# Fitting an antibody to FliT

Our target was FliT, a flagellar protein from Paenibacillus. The site joined its N-terminus to nearby helices and a short loop, mixing acidic side chains with hydrophobic ones.

The target sequence: MANPVSELLELTERMAEEAENATVEQVDRYMERRRQLFDVMERMDPAERLALLAGFPGQSFQQWESVIEQAMARFKEEAQDKLLRFRRAKQQRTGYDVSAMDTNSFFFDRKK

The starting antibody Fv: VH: EVQLQESGPGLVKPSQSLSLTCTVTGYSITSPAIWNWLRQLPGNKLEWMGYIFQGVDALYNPSLKRRISITRDTSKNQFFLQLNSVTTEDTATYYCARFFVLNNEIYYYWGQGTSVTVSS VL: DIQMTQTTSSLSASLGDRVTISCRASQDVSYRLNWYQQKPDGTVKLLIYYMPWLSSGVPSRFSGSGSGTDYSLTISNLDQDDIATYFCQQKFGGLRTFGGGTKLEIK

Predicted starting complex, target first:
């Protein structure tokens, strides 16, 4: 990884290749690093940025980001589905809030 | 291989203009690159002076902006530094440098430097 | 504008050692920092571009670290060729100021 543009390309391609089986933690790390790289590029010298972006594979990059976006949409659906299944199980237990094993989803607690 | 060679007078009197040439061999100055001038003042004090980028206006260090001009002559494959109204505080080693990207790799090649003394 | 401080002006170490050269900015420069090597003959080479990216052809025994105002250059397995003065440079502000340099000598 010789510069922020080359790291962004490698990061994005790898995430796209792994997207189908990626964990939430992997996607979160990708999103944070992507944000950091864009911040560096937005604040760098405009001439240096133009030089680094010469020959940028825009079509490939867009395709990789599309694959990643589809995977993120799937995670959102899975989280919603988990919540619905939890609500059904809670109702079948006649309204008692006996939820220690199901309410501490790693996914939701990770945001905190 | 690209080579950068600074040249110009080694001694300039106060209030005159300093003019330096960077001669580029092995690469066309019209090709995409950023052409910089830098200097090293006494006490290891490196300072970026400015650059010219292919086909756009030069960008200068704000501390020098009123006195500096960077230009090029494509027929001679050279670019130039002019620093007006010099004082003894402009005594330094002056470097030209080329920033470019090839195969997603960054290169920043500096010339060997040329010494300039500003003295009465 | 942004002042860059290299508090260690001179450093002596042995072949094979690991050394760390510090650079402090007067304000947060958010990784917009380069490292340069100047050999005794005056030749200058870019080592690290917009921290932590290594410039082309630079050995992996050189590395950059840090954040905010505090940055470091680490040189592992010191070699005779590492005798040089090392400079940081902030690329955040328009003056693009350099640190005062750290001279490395090898015994």
């Amino acid at each position: 990884m010789a510069n922020p543009v080359s790291e962004l390309l490698e990061l994005t391609e790898r995430m796209a290749e792994e997207a189908e089986n990626a964990t939430v933690e992997q996607v979160d790390r990708y999103m944070e690093r992507r944000r950091q790289l864009f911040d560096v590029m937005e604040r760098m010298d405009p001439a240096e940025r133009l030089a680094l972006l010469a020959g940028f594979p825009g079509q490939s990059f867009q395709q990789w980001e599309s694959v990643i976006e589809q995977a993120m949409a799937r995670f959102k659906e899975e989280a919603q589905d988990k919540l619905l299944r939890f609500r059904r199980a809670k109702q079948q237990r006649t309204g008692y809030d006996v939820s220690a094993m199901d309410t501490n989803s790693f996914f939701f607690d990770r945001k905190k | 291989e690209v080579q950068l060679q600074e040249s110009g007078p080694g001694l300039v009197k106060p209030s005159q203009s300093l003019s330096l040439t960077c001669t580029v061999t092995g690469y066309s100055i019209t090709s995409p690159a950023i052409w910089n001038w830098l200097r090293q003042l006494p006490g290891n004090k490196l300072e970026w002076m400015g650059y010219i980028f292919q086909g756009v206006d030069a960008l200068y260090n704000p501390s020098l902006k009123r006195r500096i001009s960077i230009t090029r002559d494509t027929s001679k494959n050279q670019f130039f530094l002019q620093l007006n109204s010099v004082t003894t505080e402009d005594t330094a080693t002056y470097y030209c440098a080329r920033f470019f990207v090839l195969n997603n790799e960054i290169y920043y090649y500096w010339g060997q430097g040329t010494s300039v003394t500003v003295s009465s | 504008d942004i002042q860059m401080t290299q508090t260690t002006s001179s450093l002596s170490a042995s072949l094979g050692d690991r050394v760390t050269i510090s650079c402090r900015a007067s304000q947060d420069v958010s990784y917009r920092l380069n490292w340069y090597q100047q050999k005794p003959d005056g030749t200058v080479k870019l080592l690290i571009y917009y921290m932590p990216w290594l410039s082309s052809g630079v050995p992996s025994r050189f590395s950059g670290s840090g954040s905010g105002t505090d940055y470091s250059l680490t040189i592992s397995n010191l070699d005779q060729d590492d005798i040089a003065t090392y400079f940081c440079q902030q690329k955040f502000g328009g003056l693009r100021t350099f640190g005062g340099g750290t001279k490395l000598e090898i015994k």

Every structure and binding outcome here came from computer prediction, and none from an assay. I have numbered each chain sequentially, without an antibody scheme. Antibody residues carry a heavy-chain or light-chain label, and all others are the target's. Each variant was built on, and compared with, the best design so far.

## 1. Heavy-chain Y51R, light-chain W53S

What heavy-chain Y51R and light-chain W53S did to predicted binding was weaken it sharply. Heavy-chain Tyr51 had hydrogen-bonded to target Asp45, while light-chain Trp53 had covered Met1 through Pro4 and hydrogen-bonded to Glu7. Serine was probably too small to replace that ring, but the new complex was too uncertain to read.

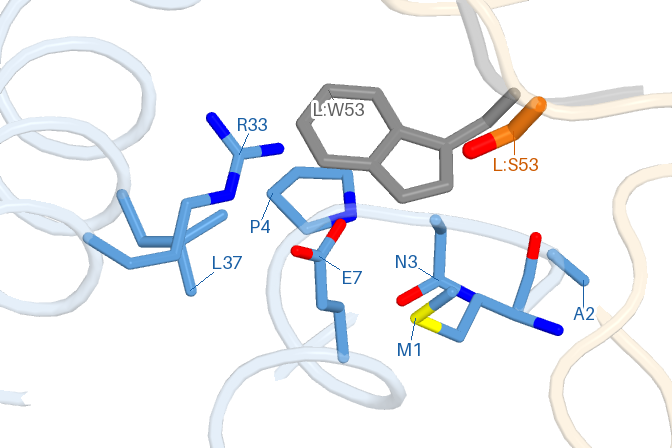
Light-chain W53S on the earlier pose, with the old side chain gray, the new one orange, and target residues including Pro4 and Glu7 blue. Here and below, any dashes link polar atoms that lie close in one sampled model; the discussion ignores those that don't recur across predictions.

## 2. Light-chain Y49R and Y50R

Following light-chain Y49R and Y50R, the antibody was predicted to bind far less tightly. Both tyrosines had rested against target Met44, and light-chain Tyr49, a framework residue, had hydrogen-bonded to Glu48. No reliable pose emerged. Adjacent positive charges may have suited that partly hydrophobic surface poorly.

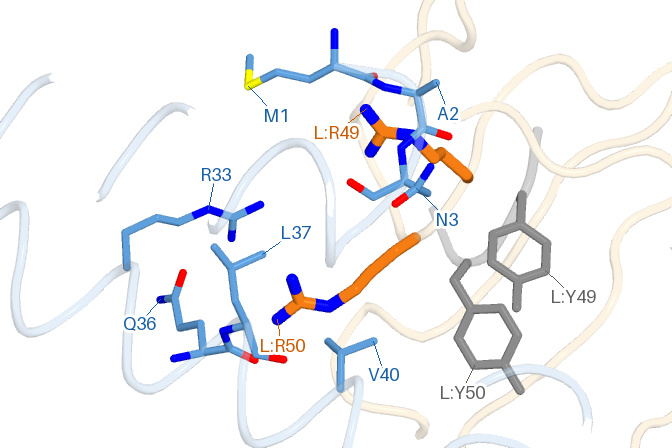
Light-chain Y49R and Y50R on the earlier pose, near target Asn3, Arg33 and Val40.

## 3. Heavy-chain I34N, light-chain Y50H

If I had to sum up the prediction for heavy-chain I34N with light-chain Y50H, it'd be much worse. Heavy-chain Ile34 had leaned on target Ala47 and Glu48, and light-chain Tyr50 on Met44. The more polar replacements perhaps gave up that packing, though their placement was unresolved.

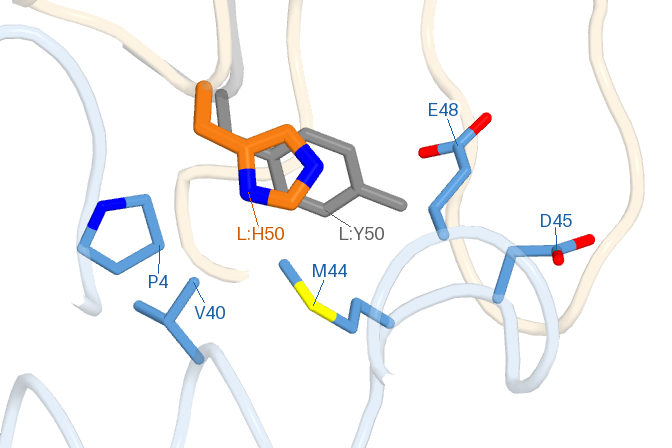
Light-chain Y50H on the earlier pose, beside target Met44, Asp45 and Glu48.

## 4. Heavy-chain N104D, light-chain L54S

The variant with heavy-chain N104D and light-chain L54S was predicted to bind about equally, and was not kept. Heavy-chain residue 104 hydrogen-bonded to target Asn3 through its own backbone, which aspartate preserved. Light-chain residue 54 only grazed Met1 and Ala2, before and after. A new salt bridge from light-chain Arg96 to Glu48 brought no net gain.

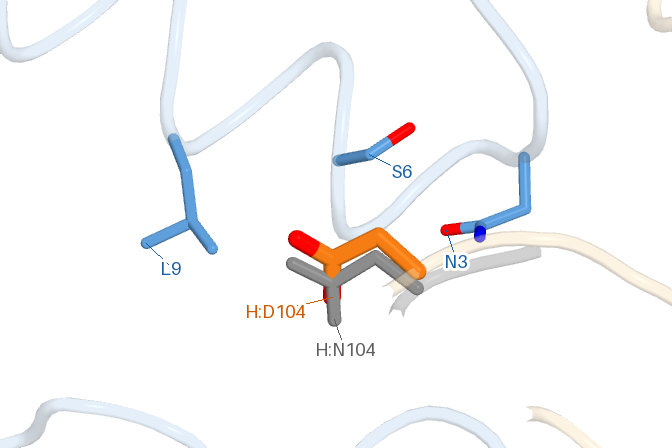
Heavy-chain N104D with target Asn3, Ser6 and Leu9.

## 5. Heavy-chain V101P, light-chain Y49N

Binding was computed for heavy-chain V101P with light-chain Y49N, which hurt it badly. Heavy-chain Val101 had touched target Ala51 and Leu52, and light-chain Tyr49 had spanned Pro4, Met44 and Glu48. Without a trustworthy structure, I can only suggest that proline bent the loop or asparagine fell short.

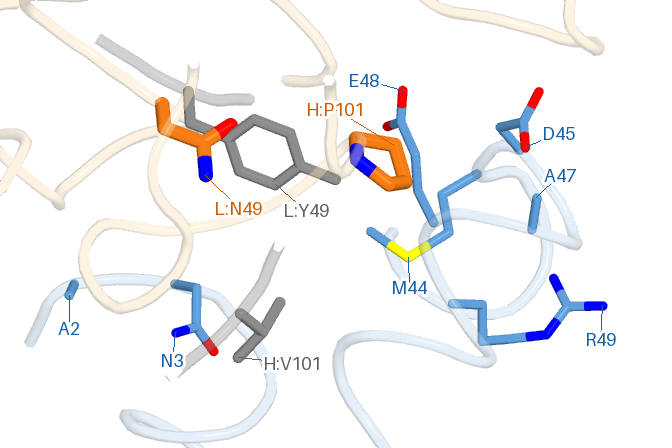
Light-chain Y49N and heavy-chain V101P on the earlier pose, near target Met44, Ala47 and Glu48.

## 6. Heavy-chain F53V and N104G

What heavy-chain F53V and N104G did to predicted binding was strengthen it, and both were carried forward. The phenylalanine had packed against target Ala47 and Leu50, whereas valine made no lasting contact. Glycine kept the backbone hydrogen bond to Asn3. These contacts did not explain the gain, though glycine may have eased the loop's turn.

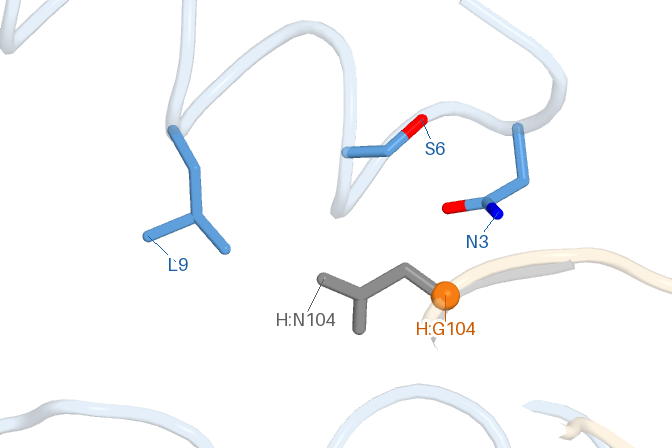
Heavy-chain N104G with target Asn3, Ser6 and Leu9.

## 7. Heavy-chain E105P, light-chain Y50K

Following heavy-chain E105P and light-chain Y50K, the antibody was expected to bind much less tightly. Heavy-chain Glu105 had merely brushed target Ala2, but light-chain Tyr50 had covered Met44 and hydrogen-bonded to the Asp45 backbone. The variant could not be placed reliably. A charge beside methionine or a stiffened loop could have been responsible.

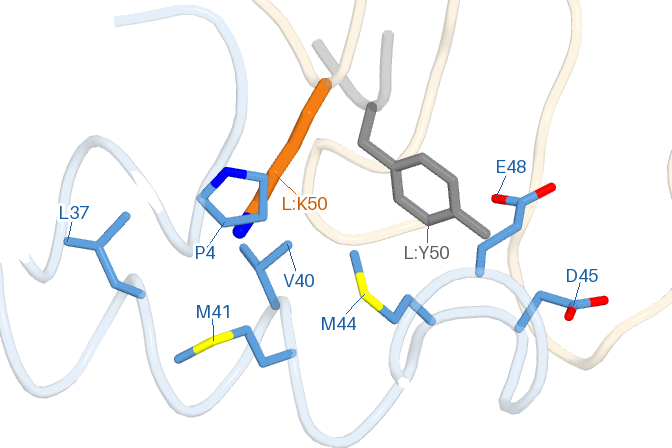
Light-chain Y50K on the earlier pose, near target Val40, Met44 and Asp45.

## 8. Light-chain W53Y and R96Y

In a word, the prediction for light-chain W53Y with R96Y was better, and both stayed. Light-chain Tyr53 gave up tryptophan's packing on target Leu37 and Val40, but still covered the N-terminus and hydrogen-bonded to Glu7, now reaching Arg33 too. Light-chain Tyr96 replaced a salt bridge to Asp45 with a hydrogen bond and packing. Either tyrosine might have helped by pairing a ring with a polar tip.

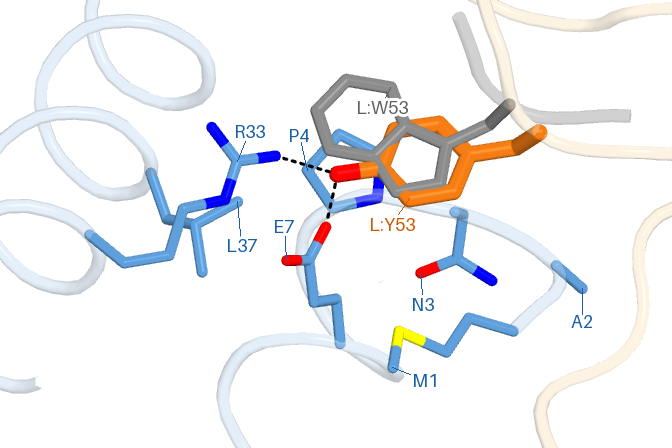
Light-chain W53Y with target Met1 through Pro4, Glu7 and Arg33.

## 9. Heavy-chain L59H, light-chain Y50L

The variant with heavy-chain L59H and light-chain Y50L bound about equally, by prediction, and was set aside. Heavy-chain residue 59 still only skimmed target Asp45. Light-chain Leu50 lost the hydrogen bond to the Asp45 backbone but stayed against Met44, suggesting that hydrophobic contact mattered more there. New contacts between light-chain Arg32 and Val40 may also have compensated.

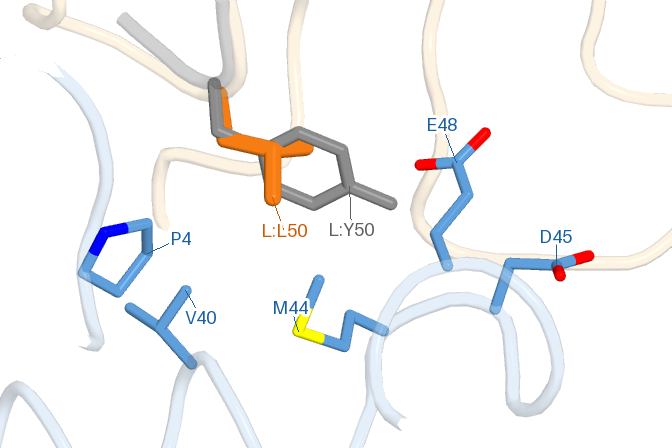
Light-chain Y50L with target Val40, Met44 and Asp45.

## 10. Light-chain Y49W and Y53F

Binding was modelled for light-chain Y49W with Y53F, which hurt it greatly. Light-chain Tyr49 had hydrogen-bonded to target Glu48, and light-chain Tyr53 to Glu7 and Arg33. Both replacements were aromatic, yet no dependable pose remained. The missing hydroxyls, or tryptophan's bulk, were plausible causes.

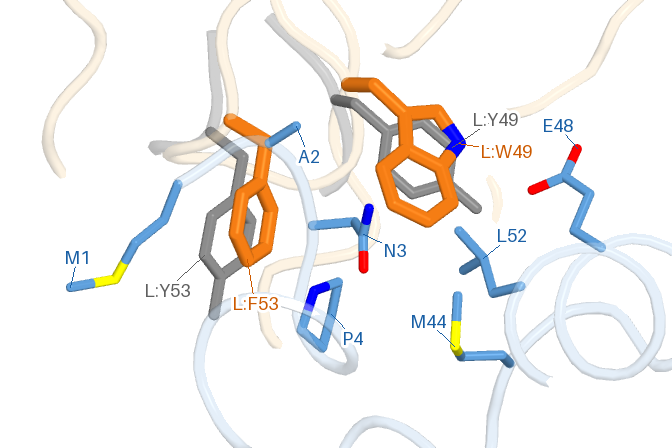
Light-chain Y49W and Y53F on the earlier pose, near target Pro4, Met44 and Glu48.

## 11. Heavy-chain Y51M, light-chain Y50F

What heavy-chain Y51M and light-chain Y50F did to computed binding was weaken it severely. Both tyrosines had hydrogen-bonded to target Asp45, the light-chain one to its backbone, and neither new side chain could donate such a bond. The pose was uncertain, but since leucine had been tolerated at light-chain position 50, my suspicion fell on heavy-chain Y51M.

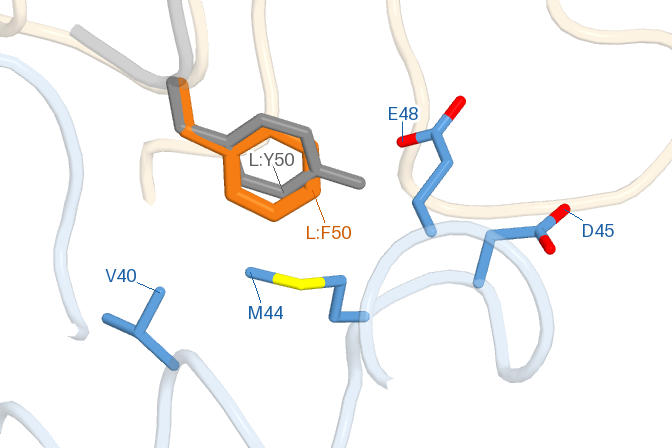
Light-chain Y50F with target Met44, Asp45 and Glu48.

## 12. Heavy-chain Y51H, light-chain K91Y

Following heavy-chain Y51H and light-chain K91Y, predicted binding was far weaker. Light-chain Lys91 had formed a salt bridge with target Glu48, which neutral tyrosine could not reproduce, and histidine may have been too short to reach Asp45. There was no convincing structure to check either idea against.

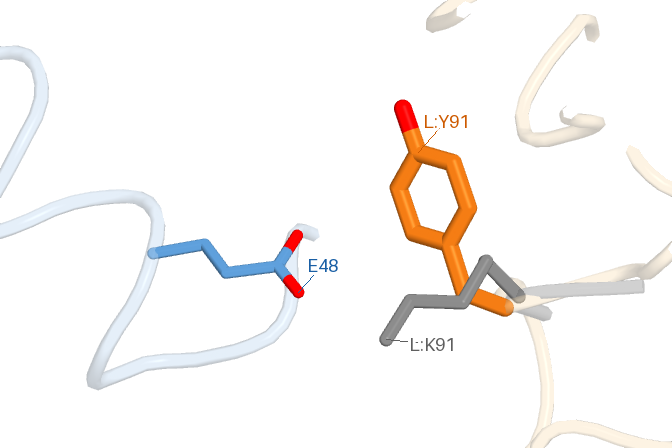
Light-chain K91Y on the earlier pose, beside target Glu48.

## 13. Light-chain R32G and Y96R

My one word for the predicted effect of light-chain R32G with Y96R would be neutral, and neither was kept. Light-chain Arg32 had hydrogen-bonded to the target's Asp39 backbone and lain against Arg43, positive beside positive. Glycine removed both the contacts and the like charge, effects that may have cancelled. Light-chain Arg96 restored the Asp45 salt bridge, light-chain Ser30 and Phe92 picked up Arg43, and light-chain Tyr49 lost its packing against Glu48.

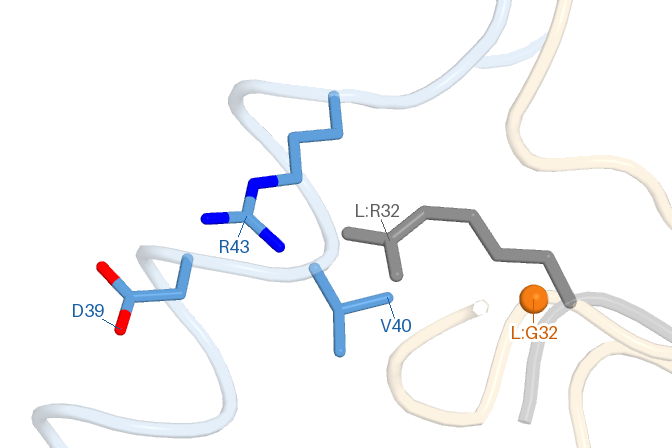
Light-chain R32G with target Asp39, Val40 and Arg43.

## 14. Heavy-chain Y51K and G104H

The heavy-chain Y51K and G104H variant was predicted to bind far worse. Lysine offered target Asp45 an opposite charge, but lacked the ring that had covered Asp45 and Ala47. Histidine may also have disturbed the turn where glycine's backbone met Asn3. The new contacts could not be established.

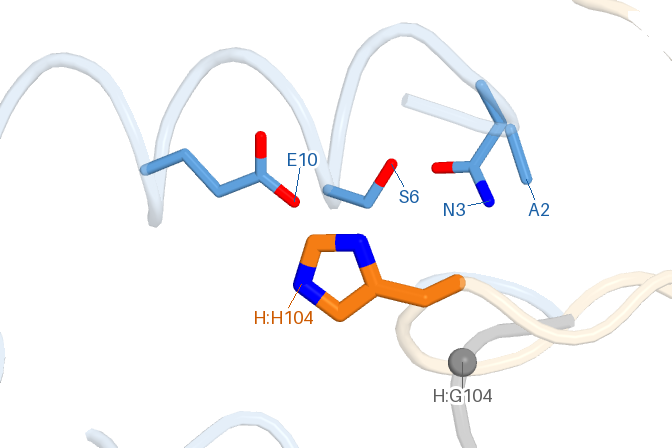
Heavy-chain G104H on the earlier pose, near target Asn3, Ser6 and Glu10.

## 15. Light-chain Y53I and Y96G

Binding was computed for light-chain Y53I with Y96G, which hurt it severely. Light-chain Ile53 touched only target Asn3, with no hydrogen bonds to Glu7 or Arg33, and light-chain Gly96 let go of Asp45. Heavy-chain Ile106 and light-chain Tyr49 also slipped off Asn3, so the damage seemed to spread beyond the mutations.

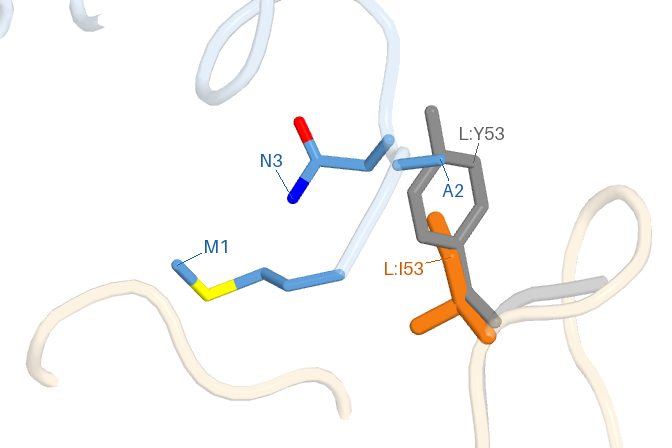
Light-chain Y53I near target Met1, Ala2 and Asn3, with the old antibody laid onto the new pose.

## 16. Heavy-chain F99H, light-chain Y53M

What heavy-chain F99H and light-chain Y53M did to expected binding was weaken it greatly. Heavy-chain Phe99 had pressed against target Glu48, and histidine was smaller and more polar. Methionine lacked the ring and hydroxyl that light-chain Tyr53 had presented to the N-terminus and Glu7. Either loss could have mattered, and the pose remained doubtful.

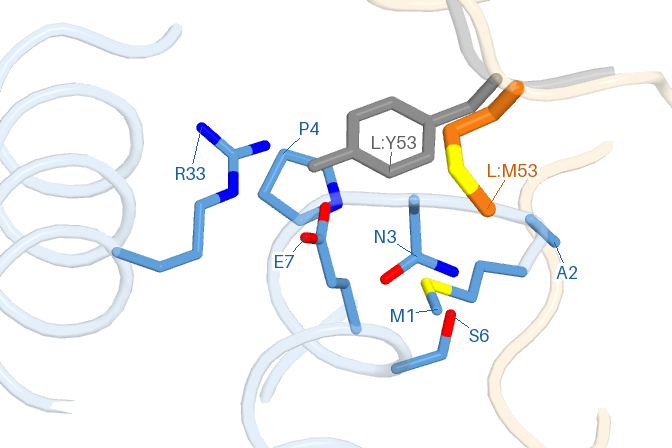
Light-chain Y53M on the earlier pose, near target Pro4, Glu7 and Arg33.

## 17. Light-chain S30G and R32L

Following light-chain S30G and R32L, the antibody was predicted to bind more tightly, and both were kept. Light-chain Leu32 lost the hydrogen bond to the target's Asp39 backbone but packed against Arg43 and Met44. It plausibly relieved repulsion while, unlike glycine, preserving contact. Light-chain Gly30 grazed Val40, where serine had made no stable contact. Elsewhere, light-chain Phe92 met Arg43, and Glu48 gained a hydrogen bond from light-chain Tyr50 while losing packing from light-chain Tyr49.

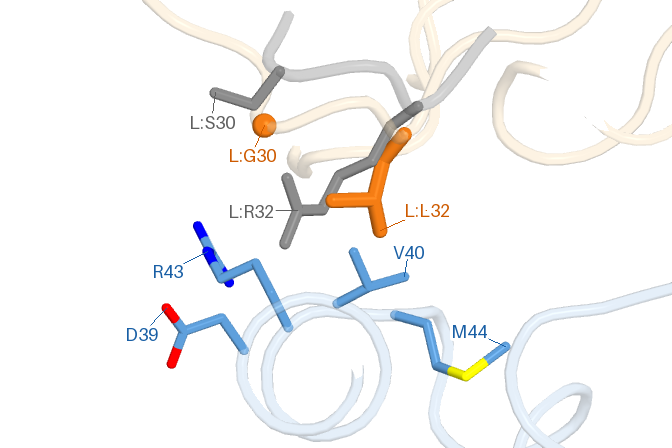
Light-chain S30G and R32L with target Asp39, Val40, Arg43 and Met44.

## What FliT asked of a binder

Variant 17 was the best overall, with far better predicted binding than the start. It carried heavy-chain F53V and N104G, and light-chain S30G, R32L, W53Y and R96Y.

Its sequence: VH: EVQLQESGPGLVKPSQSLSLTCTVTGYSITSPAIWNWLRQLPGNKLEWMGYIVQGVDALYNPSLKRRISITRDTSKNQFFLQLNSVTTEDTATYYCARFFVLNGEIYYYWGQGTSVTVSS VL: DIQMTQTTSSLSASLGDRVTISCRASQDVGYLLNWYQQKPDGTVKLLIYYMPYLSSGVPSRFSGSGSGTDYSLTISNLDQDDIATYFCQQKFGGLYTFGGGTKLEIK

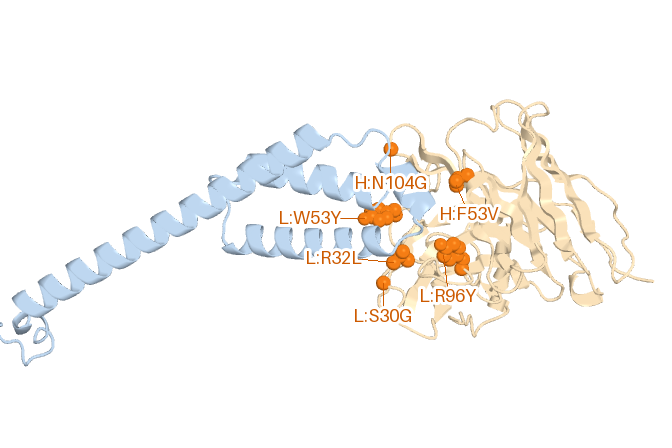
The final complex, with the target pale blue, the antibody pale orange, and side chains changed from the start as orange spheres.

So what should you take away? Mutations came in pairs, so any single position's role is an inference. Still, the predictions favored meeting the target's acids with tyrosines: light-chain Tyr53 at Glu7 and the N-terminus, light-chain Tyr49 at Glu48, and heavy-chain Tyr51 and light-chain Tyr96 at Asp45, although arginine also served at that last position. Light-chain Lys91 supplied a salt bridge to Glu48.

Around those bonds, they favored uncharged packing: light-chain Leu32 and Phe92 against Arg43, tyrosine or leucine at light-chain position 50 against Met44, and heavy-chain Ile34, Phe99, Val101 and Ile106 along the helix from Ala47 to Leu52. Glycine sufficed at heavy-chain position 104, where the backbone made the contact.

They argued against replacing heavy-chain Tyr51 or light-chain Tyr49, placing positive charge at light-chain position 50, putting proline at heavy-chain position 101 or 105, and leaving light-chain position 53 without a ring that could also donate a hydrogen bond.